# Mutating a nanobody against a Copia-like N-terminal domain

The target is a retrotransposon Copia-like N-terminal domain-containing protein from Pentapetalae: MAIVNLLPPSKGDHPGHLLVPIKLNRTNYPYWSKSMIHALTAKNKIGFINGSIEQPSEKDQPTEYTLWNQRNNMILSWLTHSVEPDLAKGVIHAKTAYQVWEDFKDQFS

The starting binder is a nanobody: QVQLVESGGGLVQVGGSLRLSCVVSGSISGTRYLGWYRQAPGKRREMVADITSGGGTNYAGSVKGRFTISRDNAKKTSYLQMNNVKPEDTGVYYCRLRSEDKYWGQGTQVTVSS

Here is the predicted structure of the unmutated complex.
Amino acid sequence: MAIVNLLPPSKGDHPGHLLVPIKLNRTNYPYWSKSMIHALTAKNKIGFINGSIEQPSEKDQPTEYTLWNQRNNMILSWLTHSVEPDLAKGVIHAKTAYQVWEDFKDQFS
Amino acid sequence: QVQLVESGGGLVQVGGSLRLSCVVSGSISGTRYLGWYRQAPGKRREMVADITSGGGTNYAGSVKGRFTISRDNAKKTSYLQMNNVKPEDTGVYYCRLRSEDKYWGQGTQVTVSS
Repeated sequence: MAIVNLLPPSKGDHPGHLLVPIKLNRTNYPYWSKSMIHALTAKNKIGFINGSIEQPSEKDQPTEYTLWNQRNNMILSWLTHSVEPDLAKGVIHAKTAYQVWEDFKDQFS
Repeated sequence: QVQLVESGGGLVQVGGSLRLSCVVSGSISGTRYLGWYRQAPGKRREMVADITSGGGTNYAGSVKGRFTISRDNAKKTSYLQMNNVKPEDTGVYYCRLRSEDKYWGQGTQVTVSS
């Protein structure tokens, strides 16, 4: 896993921020997804949803797992705040940002 | 061209065990998550387990402690060990590969009988 993607969150990387100008609903996935991709790419976090920053083994790489999971949870929080409330239940129960992203892609694309 | 072929499905008694295999063939680019999903009749396809190339694993809550995902990177194969199966585990099990593109297998039926 690239070390730059495990650096501490930047000052602008707060849970609860709305990364895109609108929330995902059942009609706007193409616009929402492109906007979210741009936002995550700008924050160097796109790898958490496209799979290039893989979850490490917690057993074999516990320090790397802890740092990875901190970013994963931050992105999950951003995704939760980026969706309309009726969609948020699925996000709250998911363990990885990439799973949430794939579920939305399968459901809405 | 990437292909995913599942095997190992079939009939299994409640409380029994079954092992599913998924062989990936073809050229693969990018980062790869190997996973298993399942779909019961009339239900949405749901994630069961996935594993990264580095060994990170995730499980659905309904199967945690009963199912184990593993992979053999040299053989490009993912395994799902299903122990202590329950009637709600019945469904078609799909192998999934995620990289730059997403790929599904055609599925293998698992039927849990009492």

Residues are numbered sequentially along each chain, without an antibody numbering scheme. Every structure and binding effect here is computed, not measured.

The site combines a target loop, Gly51 to Ser57, with helical residues including Asn50, Tyr98 and Glu102. At the start, the binder's CDR2 hydrogen-bonds to the loop's Glu54 and Gln55, Tyr33 of CDR1 rests against target Gly51 and Tyr98, and basic CDR3 residues form salt bridges with target Glu102 and Asp106. Mutated residues always belong to the binder.

## Serine in place of Gly56

As a result of serine in place of Gly56, predicted affinity decreases sharply. This CDR2 glycine only grazes target Gln55, Pro56 and Ser57, yet the variant has no reliable pose. Glycine may supply a backbone shape or close fit that a side chain disrupts.

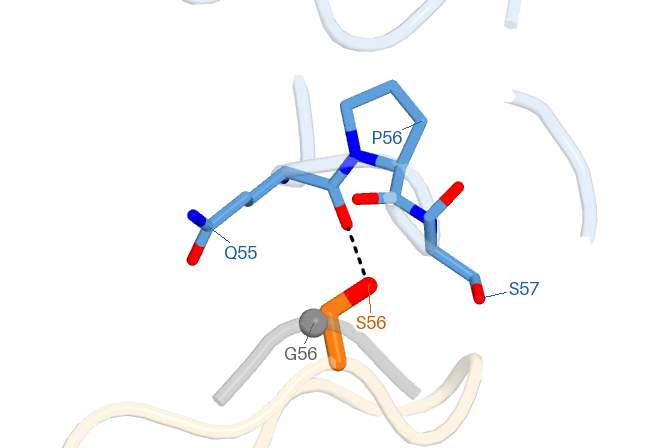
Serine in place of Gly56 near target Gln55, Pro56 and Ser57, with the old side chain gray, the new one orange and target residues blue. The close-ups each come from a single predicted structure, whose polar contacts are dashed; a bond that most other predictions lack is treated as absent in the text.

## Arginine in place of Asn58, methionine in place of Arg98

Once both mutations are in the sequence, affinity is expected to be much lower. Asn58 in CDR2 hydrogen-bonds to target Gln55, while Arg98 in CDR3 contacts target Asn50 and Tyr98 and forms a salt bridge with Glu102. Methionine cannot make that bridge, but with no dependable pose, neither mutation can be singled out.

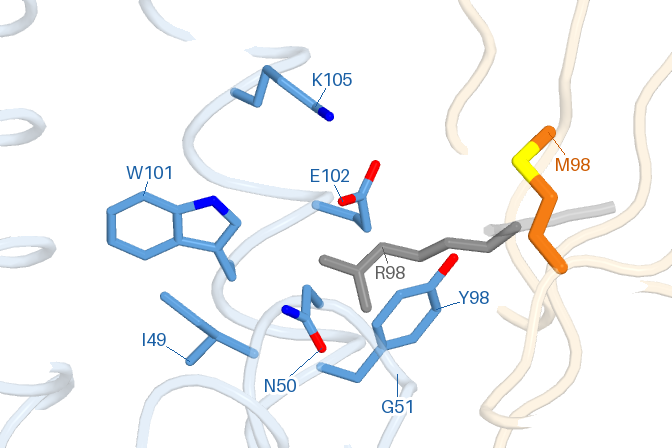
Methionine in place of Arg98, with target Asn50, Tyr98, Glu102 and Lys105.

## Isoleucine in place of Tyr33, aspartate in place of Gly56

Given these mutations, the model expects greatly diminished binding. Isoleucine removes the ring lying against target Gly51 and Tyr98, and aspartate brings bulk and charge beside the target loop. The pose becomes uncertain, and either change could be responsible.

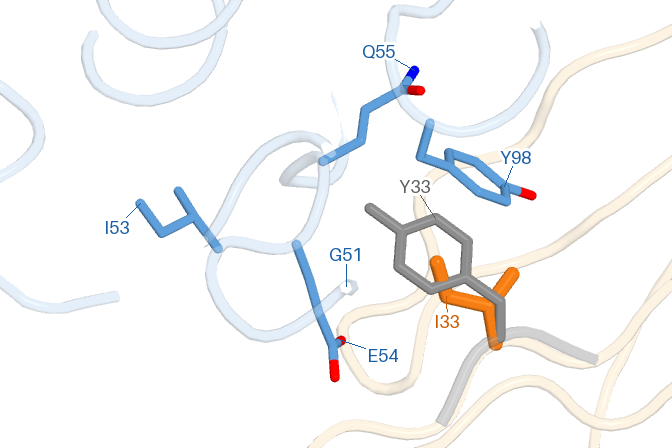
Isoleucine in place of Tyr33, laid onto the earlier design's pose, with target Gly51, Gln55 and Tyr98.

## Serine in place of Thr52, arginine in place of Ser53

Predicted binding by this double CDR2 variant far surpasses that of the running best. Serine keeps threonine's hydrogen bond to the target Gln55 backbone. Arginine retains the backbone hydrogen bond to target Glu54, lies against that residue and turns a side-chain hydrogen bond into a salt bridge. Binder Arg32 also gains a hydrogen bond to the target Asn50 backbone. Charge pairing is a plausible cause, though the mutations are not separated here. Both are carried forward.

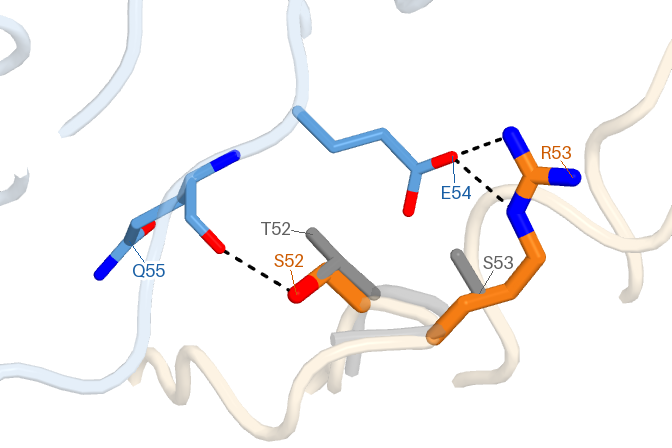
Serine in place of Thr52 and arginine in place of Ser53, with target Glu54 and Gln55.

## Leucine in place of Tyr33, serine in place of Thr57

As far as binding the target goes, this pair is predicted to be strongly detrimental. In the running best, Tyr33 touches target Gly51, Glu54 and Tyr98 and hydrogen-bonds to the Gln55 backbone; leucine reaches only Tyr98. Serine preserves the backbone hydrogen bond from CDR2 position 57 to target Gln55. Suspicion falls on leucine, without proof.

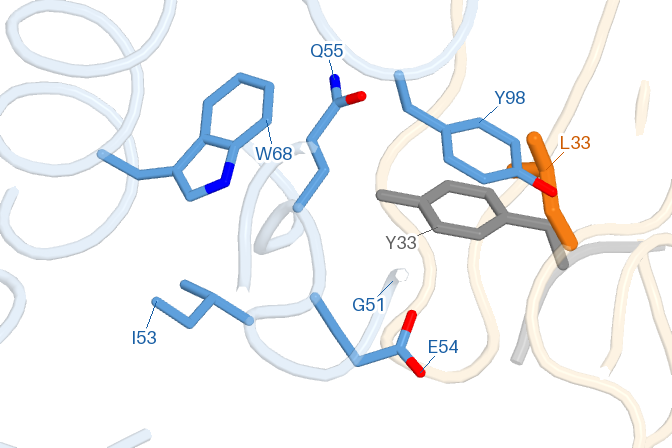
Leucine in place of Tyr33, with target Gly51, Glu54, Gln55 and Tyr98.

## Methionine in place of Thr31

As a result of methionine in place of Thr31, computed affinity increases. Neither residue makes steady target contact from this CDR1 position. Elsewhere, binder Lys64 no longer sits near the like-charged target Lys95, and binder Ser52 loses its packing with target Glu54. The contacts do not clearly explain the gain. Met31 joins the running best.

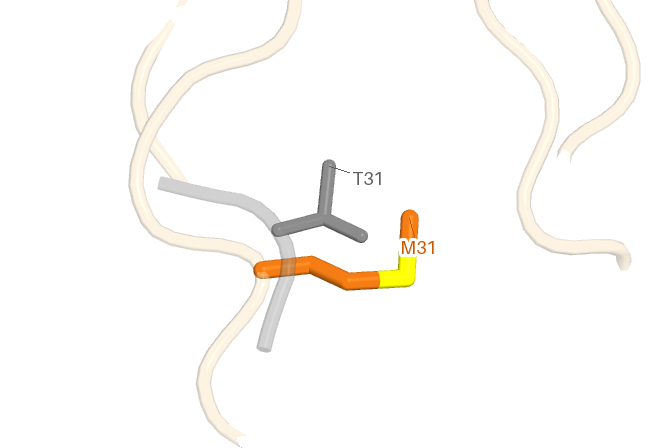
Methionine in place of Thr31, with no target residue close enough to draw.

## Tyrosine in place of Gly56

Once tyrosine is at position 56, predicted affinity is far lower. Glycine's light touch on target Gln55, Pro56 and Ser57 gives way to a complex the model cannot place with confidence. Since little serine also fares badly, the ring's size is probably not the whole problem.

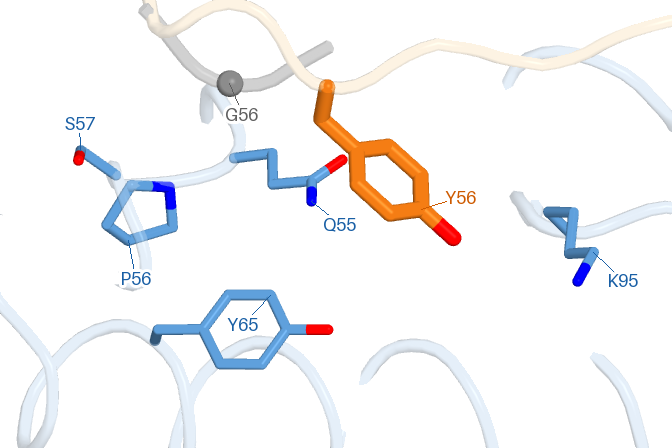
Tyrosine in place of Gly56, with target Gln55, Pro56, Ser57, Tyr65 and Lys95.

## Isoleucine in place of Gly56

Given isoleucine here, the model expects severely diminished binding. Again no trustworthy pose emerges beside the target loop. Polar, aromatic and aliphatic replacements all behave alike, suggesting that glycine's value lies in having no side chain.

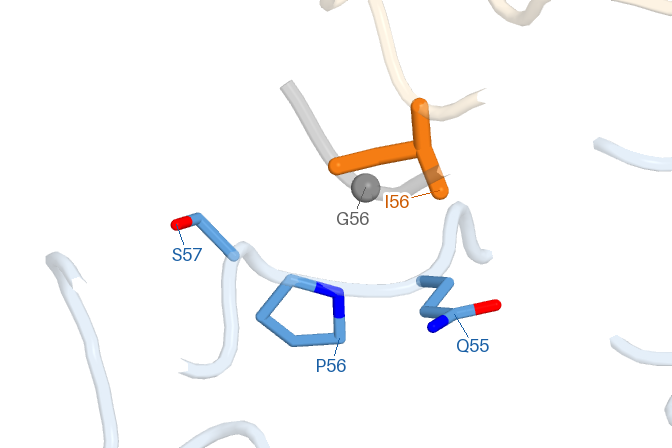
Isoleucine in place of Gly56, with target Gln55, Pro56 and Ser57.

## Methionine in place of Arg53

Modelled binding by the methionine variant trails that of the running best by a wide margin. The backbone hydrogen bond to target Glu54 survives, but the salt bridge and packing disappear. A long, uncharged side chain apparently offers this glutamate little.

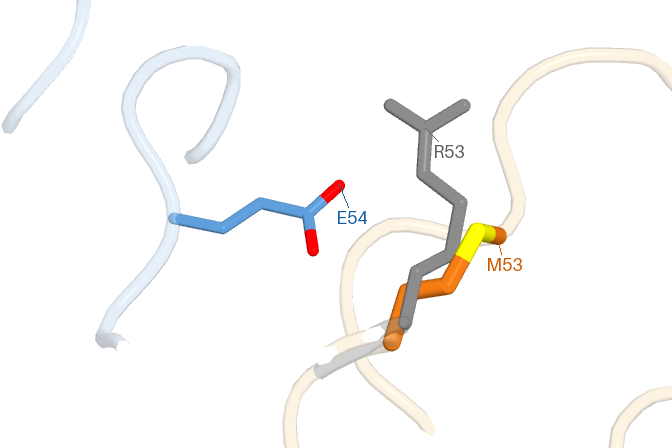
Methionine in place of Arg53, with target Glu54.

## Histidine in place of Arg32

For binding the target, histidine in place of Arg32 is predicted to be roughly neutral. The CDR1 arginine hydrogen-bonds to the target Asn50 backbone and leans on target Ser52 and Glu54. Histidine keeps that packing, adds target Gly51 and hydrogen-bonds to Glu54 instead, while binder Arg53 loses its backbone bond there. Gains and losses seem to balance, and Arg32 stays.

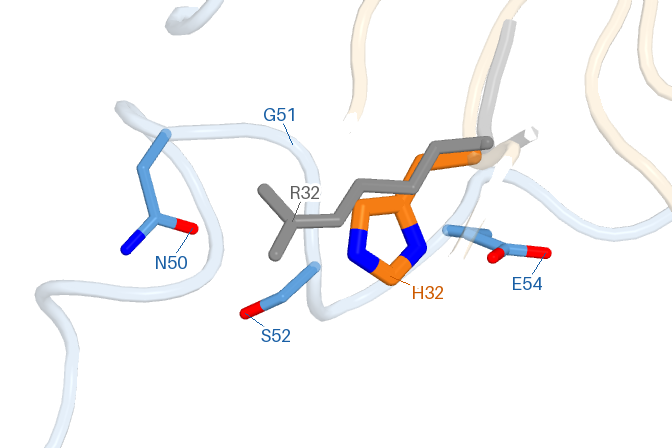
Histidine in place of Arg32, with target Asn50, Gly51, Ser52 and Glu54.

## Phenylalanine in place of Tyr33

As a result of phenylalanine in place of Tyr33, predicted affinity decreases steeply. The ring remains and only the hydroxyl goes, yet the pose is no longer reliable. The hydroxyl's hydrogen bond to the target Gln55 backbone is probably essential, consistent with the isoleucine and leucine variants.

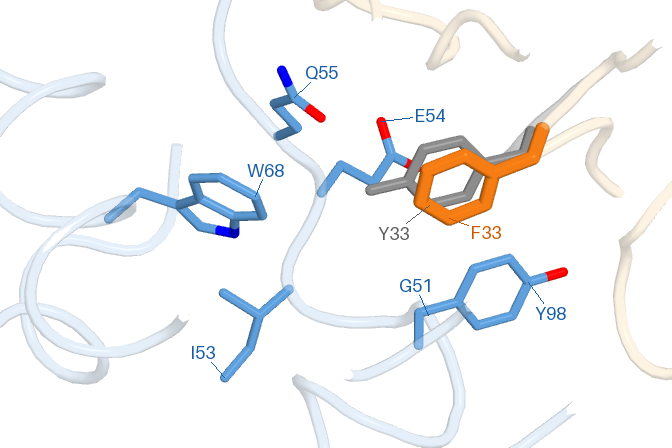
Phenylalanine in place of Tyr33, with target Gly51, Glu54, Gln55 and Tyr98.

## Lysine in place of Arg53

Once lysine is at position 53, affinity is expected to be lower, though less drastically than with methionine. Lysine keeps the backbone hydrogen bond and packing with target Glu54 but forms no salt bridge. Positive charge alone seems insufficient; arginine's longer reach and broad guanidinium group may fit the carboxylate better.

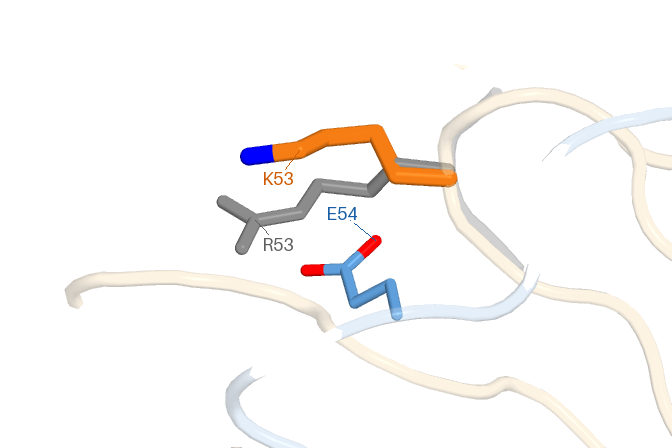
Lysine in place of Arg53, with target Glu54.

## Isoleucine in place of Arg32

Given isoleucine at position 32, the model expects much diminished binding. It touches target Gly51 and Glu54 but loses the hydrogen bond to the Asn50 backbone, and binder Tyr33 loses its packing with Glu54. Arginine and histidine both hydrogen-bond to the target, so this position likely needs a polar side chain.

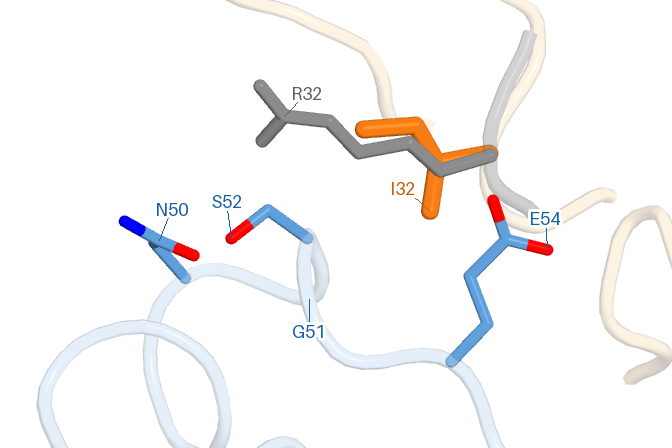
Isoleucine in place of Arg32, with target Asn50, Gly51, Ser52 and Glu54.

## Arginine in place of Lys102

Computed binding by this CDR3 variant surpasses that of the running best. Lysine bridges to target Glu102 and Asp106. Arginine keeps only the Glu102 bridge but settles against Glu102 and Lys105, despite sharing the latter's charge. Binder Arg32 gains contact with target Gly51, and Arg98 trades its hydrogen bond to target Asn50 for packing. A snugger fit may outweigh the electrostatic cost. Arg102 is carried forward.

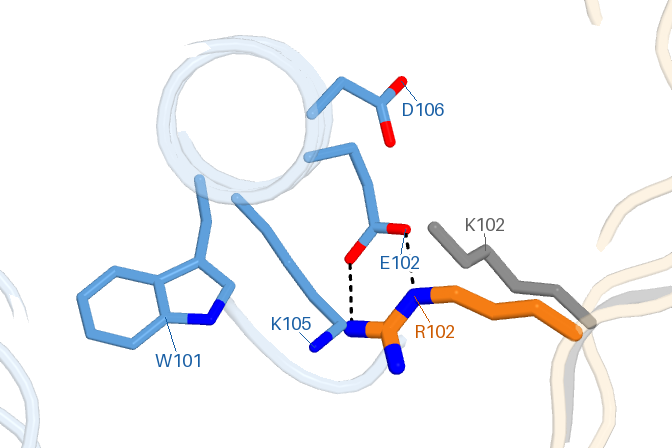
Arginine in place of Lys102, with target Trp101, Glu102, Lys105 and Asp106.

## Alanine in place of Thr57, tyrosine in place of Ser99

As far as predicted binding goes, these mutations are highly detrimental. Alanine loses the backbone hydrogen bond to target Gln55, perhaps through a shift in CDR2. In CDR3, tyrosine merely brushes target Asn50, as serine does. The lost bond is a candidate cause, but the effects cannot be separated.

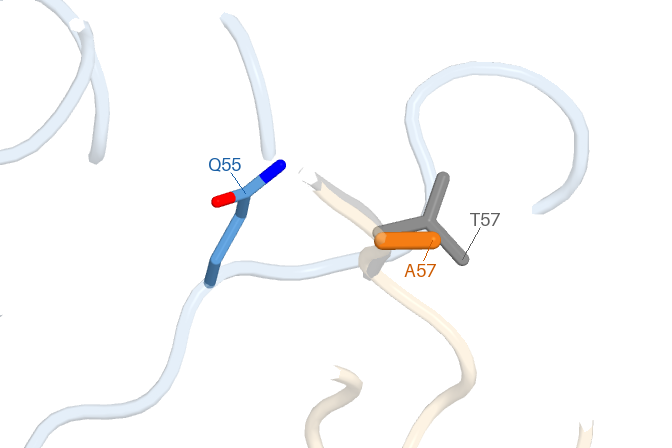
Alanine in place of Thr57, with target Gln55.

## Tyrosine in place of Gly54, threonine in place of Arg98

As a result of this pair, modelled affinity decreases greatly. Gly54 in CDR2 skims target Glu54, Ser57 and Gln61, whereas tyrosine presses against Glu54. Threonine touches and hydrogen-bonds to target Tyr98 but gives up arginine's Asn50 contact and Glu102 salt bridge. This variant alone cannot apportion the loss.

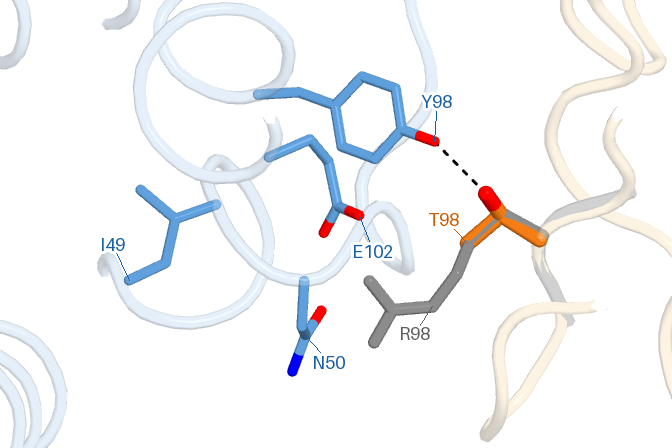
Threonine in place of Arg98, with target Ile49, Asn50, Tyr98 and Glu102.

## Glycine in place of Ser52

Once glycine replaces binder Ser52, predicted affinity is lower. Serine's hydrogen bond to the target Gln55 backbone vanishes, and binder Arg32 and Tyr33 lose contact with target Glu54. Tyr33 also loses its bond to the Gln55 backbone, and new Gln55 bonds from Tyr33 and Gly56 apparently do not compensate. The small hydroxyl side chain may organize this network.

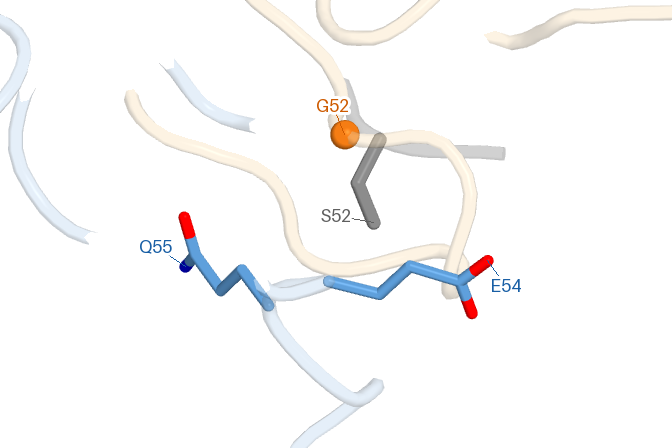
Glycine in place of binder Ser52, with target Glu54 and Gln55.

## Threonine in place of Arg98

Given threonine at position 98 alone, the model expects diminished binding. Its hydrogen bond to target Tyr98 seems a poor trade for arginine's Asn50 packing and Glu102 salt bridge. The drop is smaller than when tyrosine also replaces Gly54, implying that the tyrosine does harm of its own.

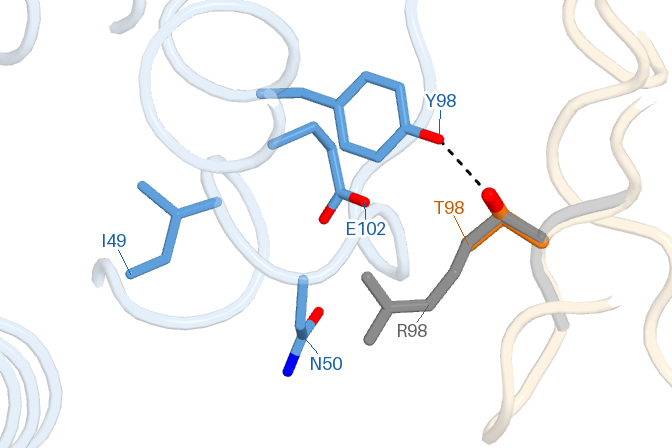
Threonine in place of Arg98, with target Ile49, Asn50, Tyr98 and Glu102.

## Histidine in place of Ser99

Predicted binding by the histidine variant trails that of the running best. Both residues scarcely reach target Asn50. Binder Arg98 gains packing with target Glu102 and Arg102 gains a salt bridge to Asp106, while Arg32 loses contact with Gly51. These mixed changes leave the decline unexplained.

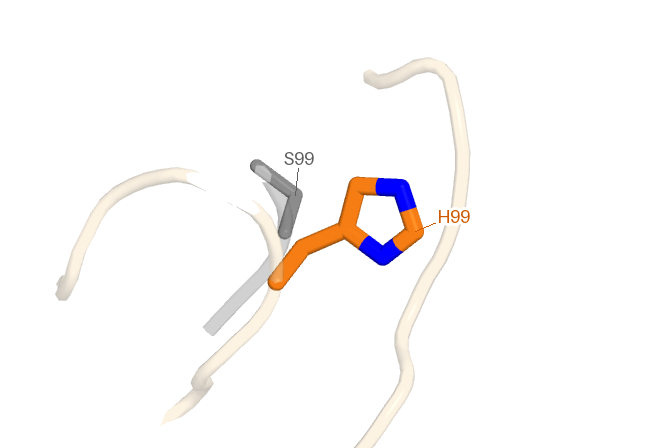
Histidine in place of Ser99, with no target residue close enough to draw.

## The final design and what the target wants

The overall best carries methionine in place of Thr31, serine in place of Thr52, arginine in place of Ser53 and arginine in place of Lys102. It is predicted to bind far better than the start, with a confidently modelled interface.

Its sequence is: QVQLVESGGGLVQVGGSLRLSCVVSGSISGMRYLGWYRQAPGKRREMVADISRGGGTNYAGSVKGRFTISRDNAKKTSYLQMNNVKPEDTGVYYCRLRSEDRYWGQGTQVTVSS

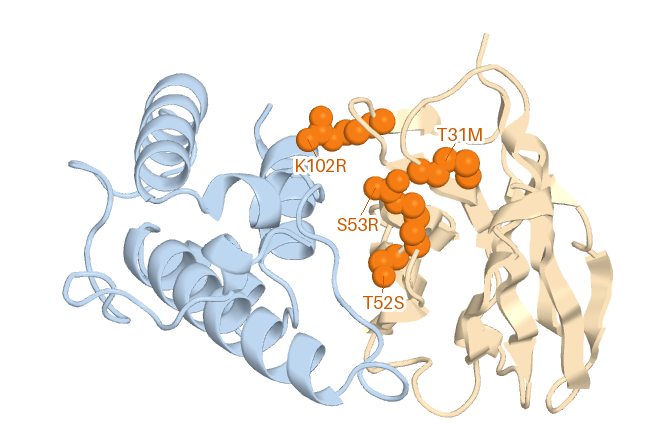
The whole final complex, with the target pale blue, the binder pale orange and side chains that differ from the start as orange spheres.

Along the target loop, the predictions favor precise polar contacts. Binder Tyr33, with its hydroxyl, and a small hydroxyl residue at position 52 engage the target Gln55 backbone. Arg53 pairs with target Glu54, and position 32 suits a hydrogen-bonding arginine or histidine. Thr57 and Asn58 also bond to target Gln55, though neither is tested alone.

On the helical side, the predictions favor arginine at binder positions 98 and 102, which join the untested Arg96 around target Glu102. Met31 is favored too, for no evident structural reason.

They argue against replacing Gly56, removing the Tyr33 hydroxyl, putting hydrophobic residues at 32 or 53, or shortening Arg98, and more tentatively against bulky rings at binder positions 54 and 99.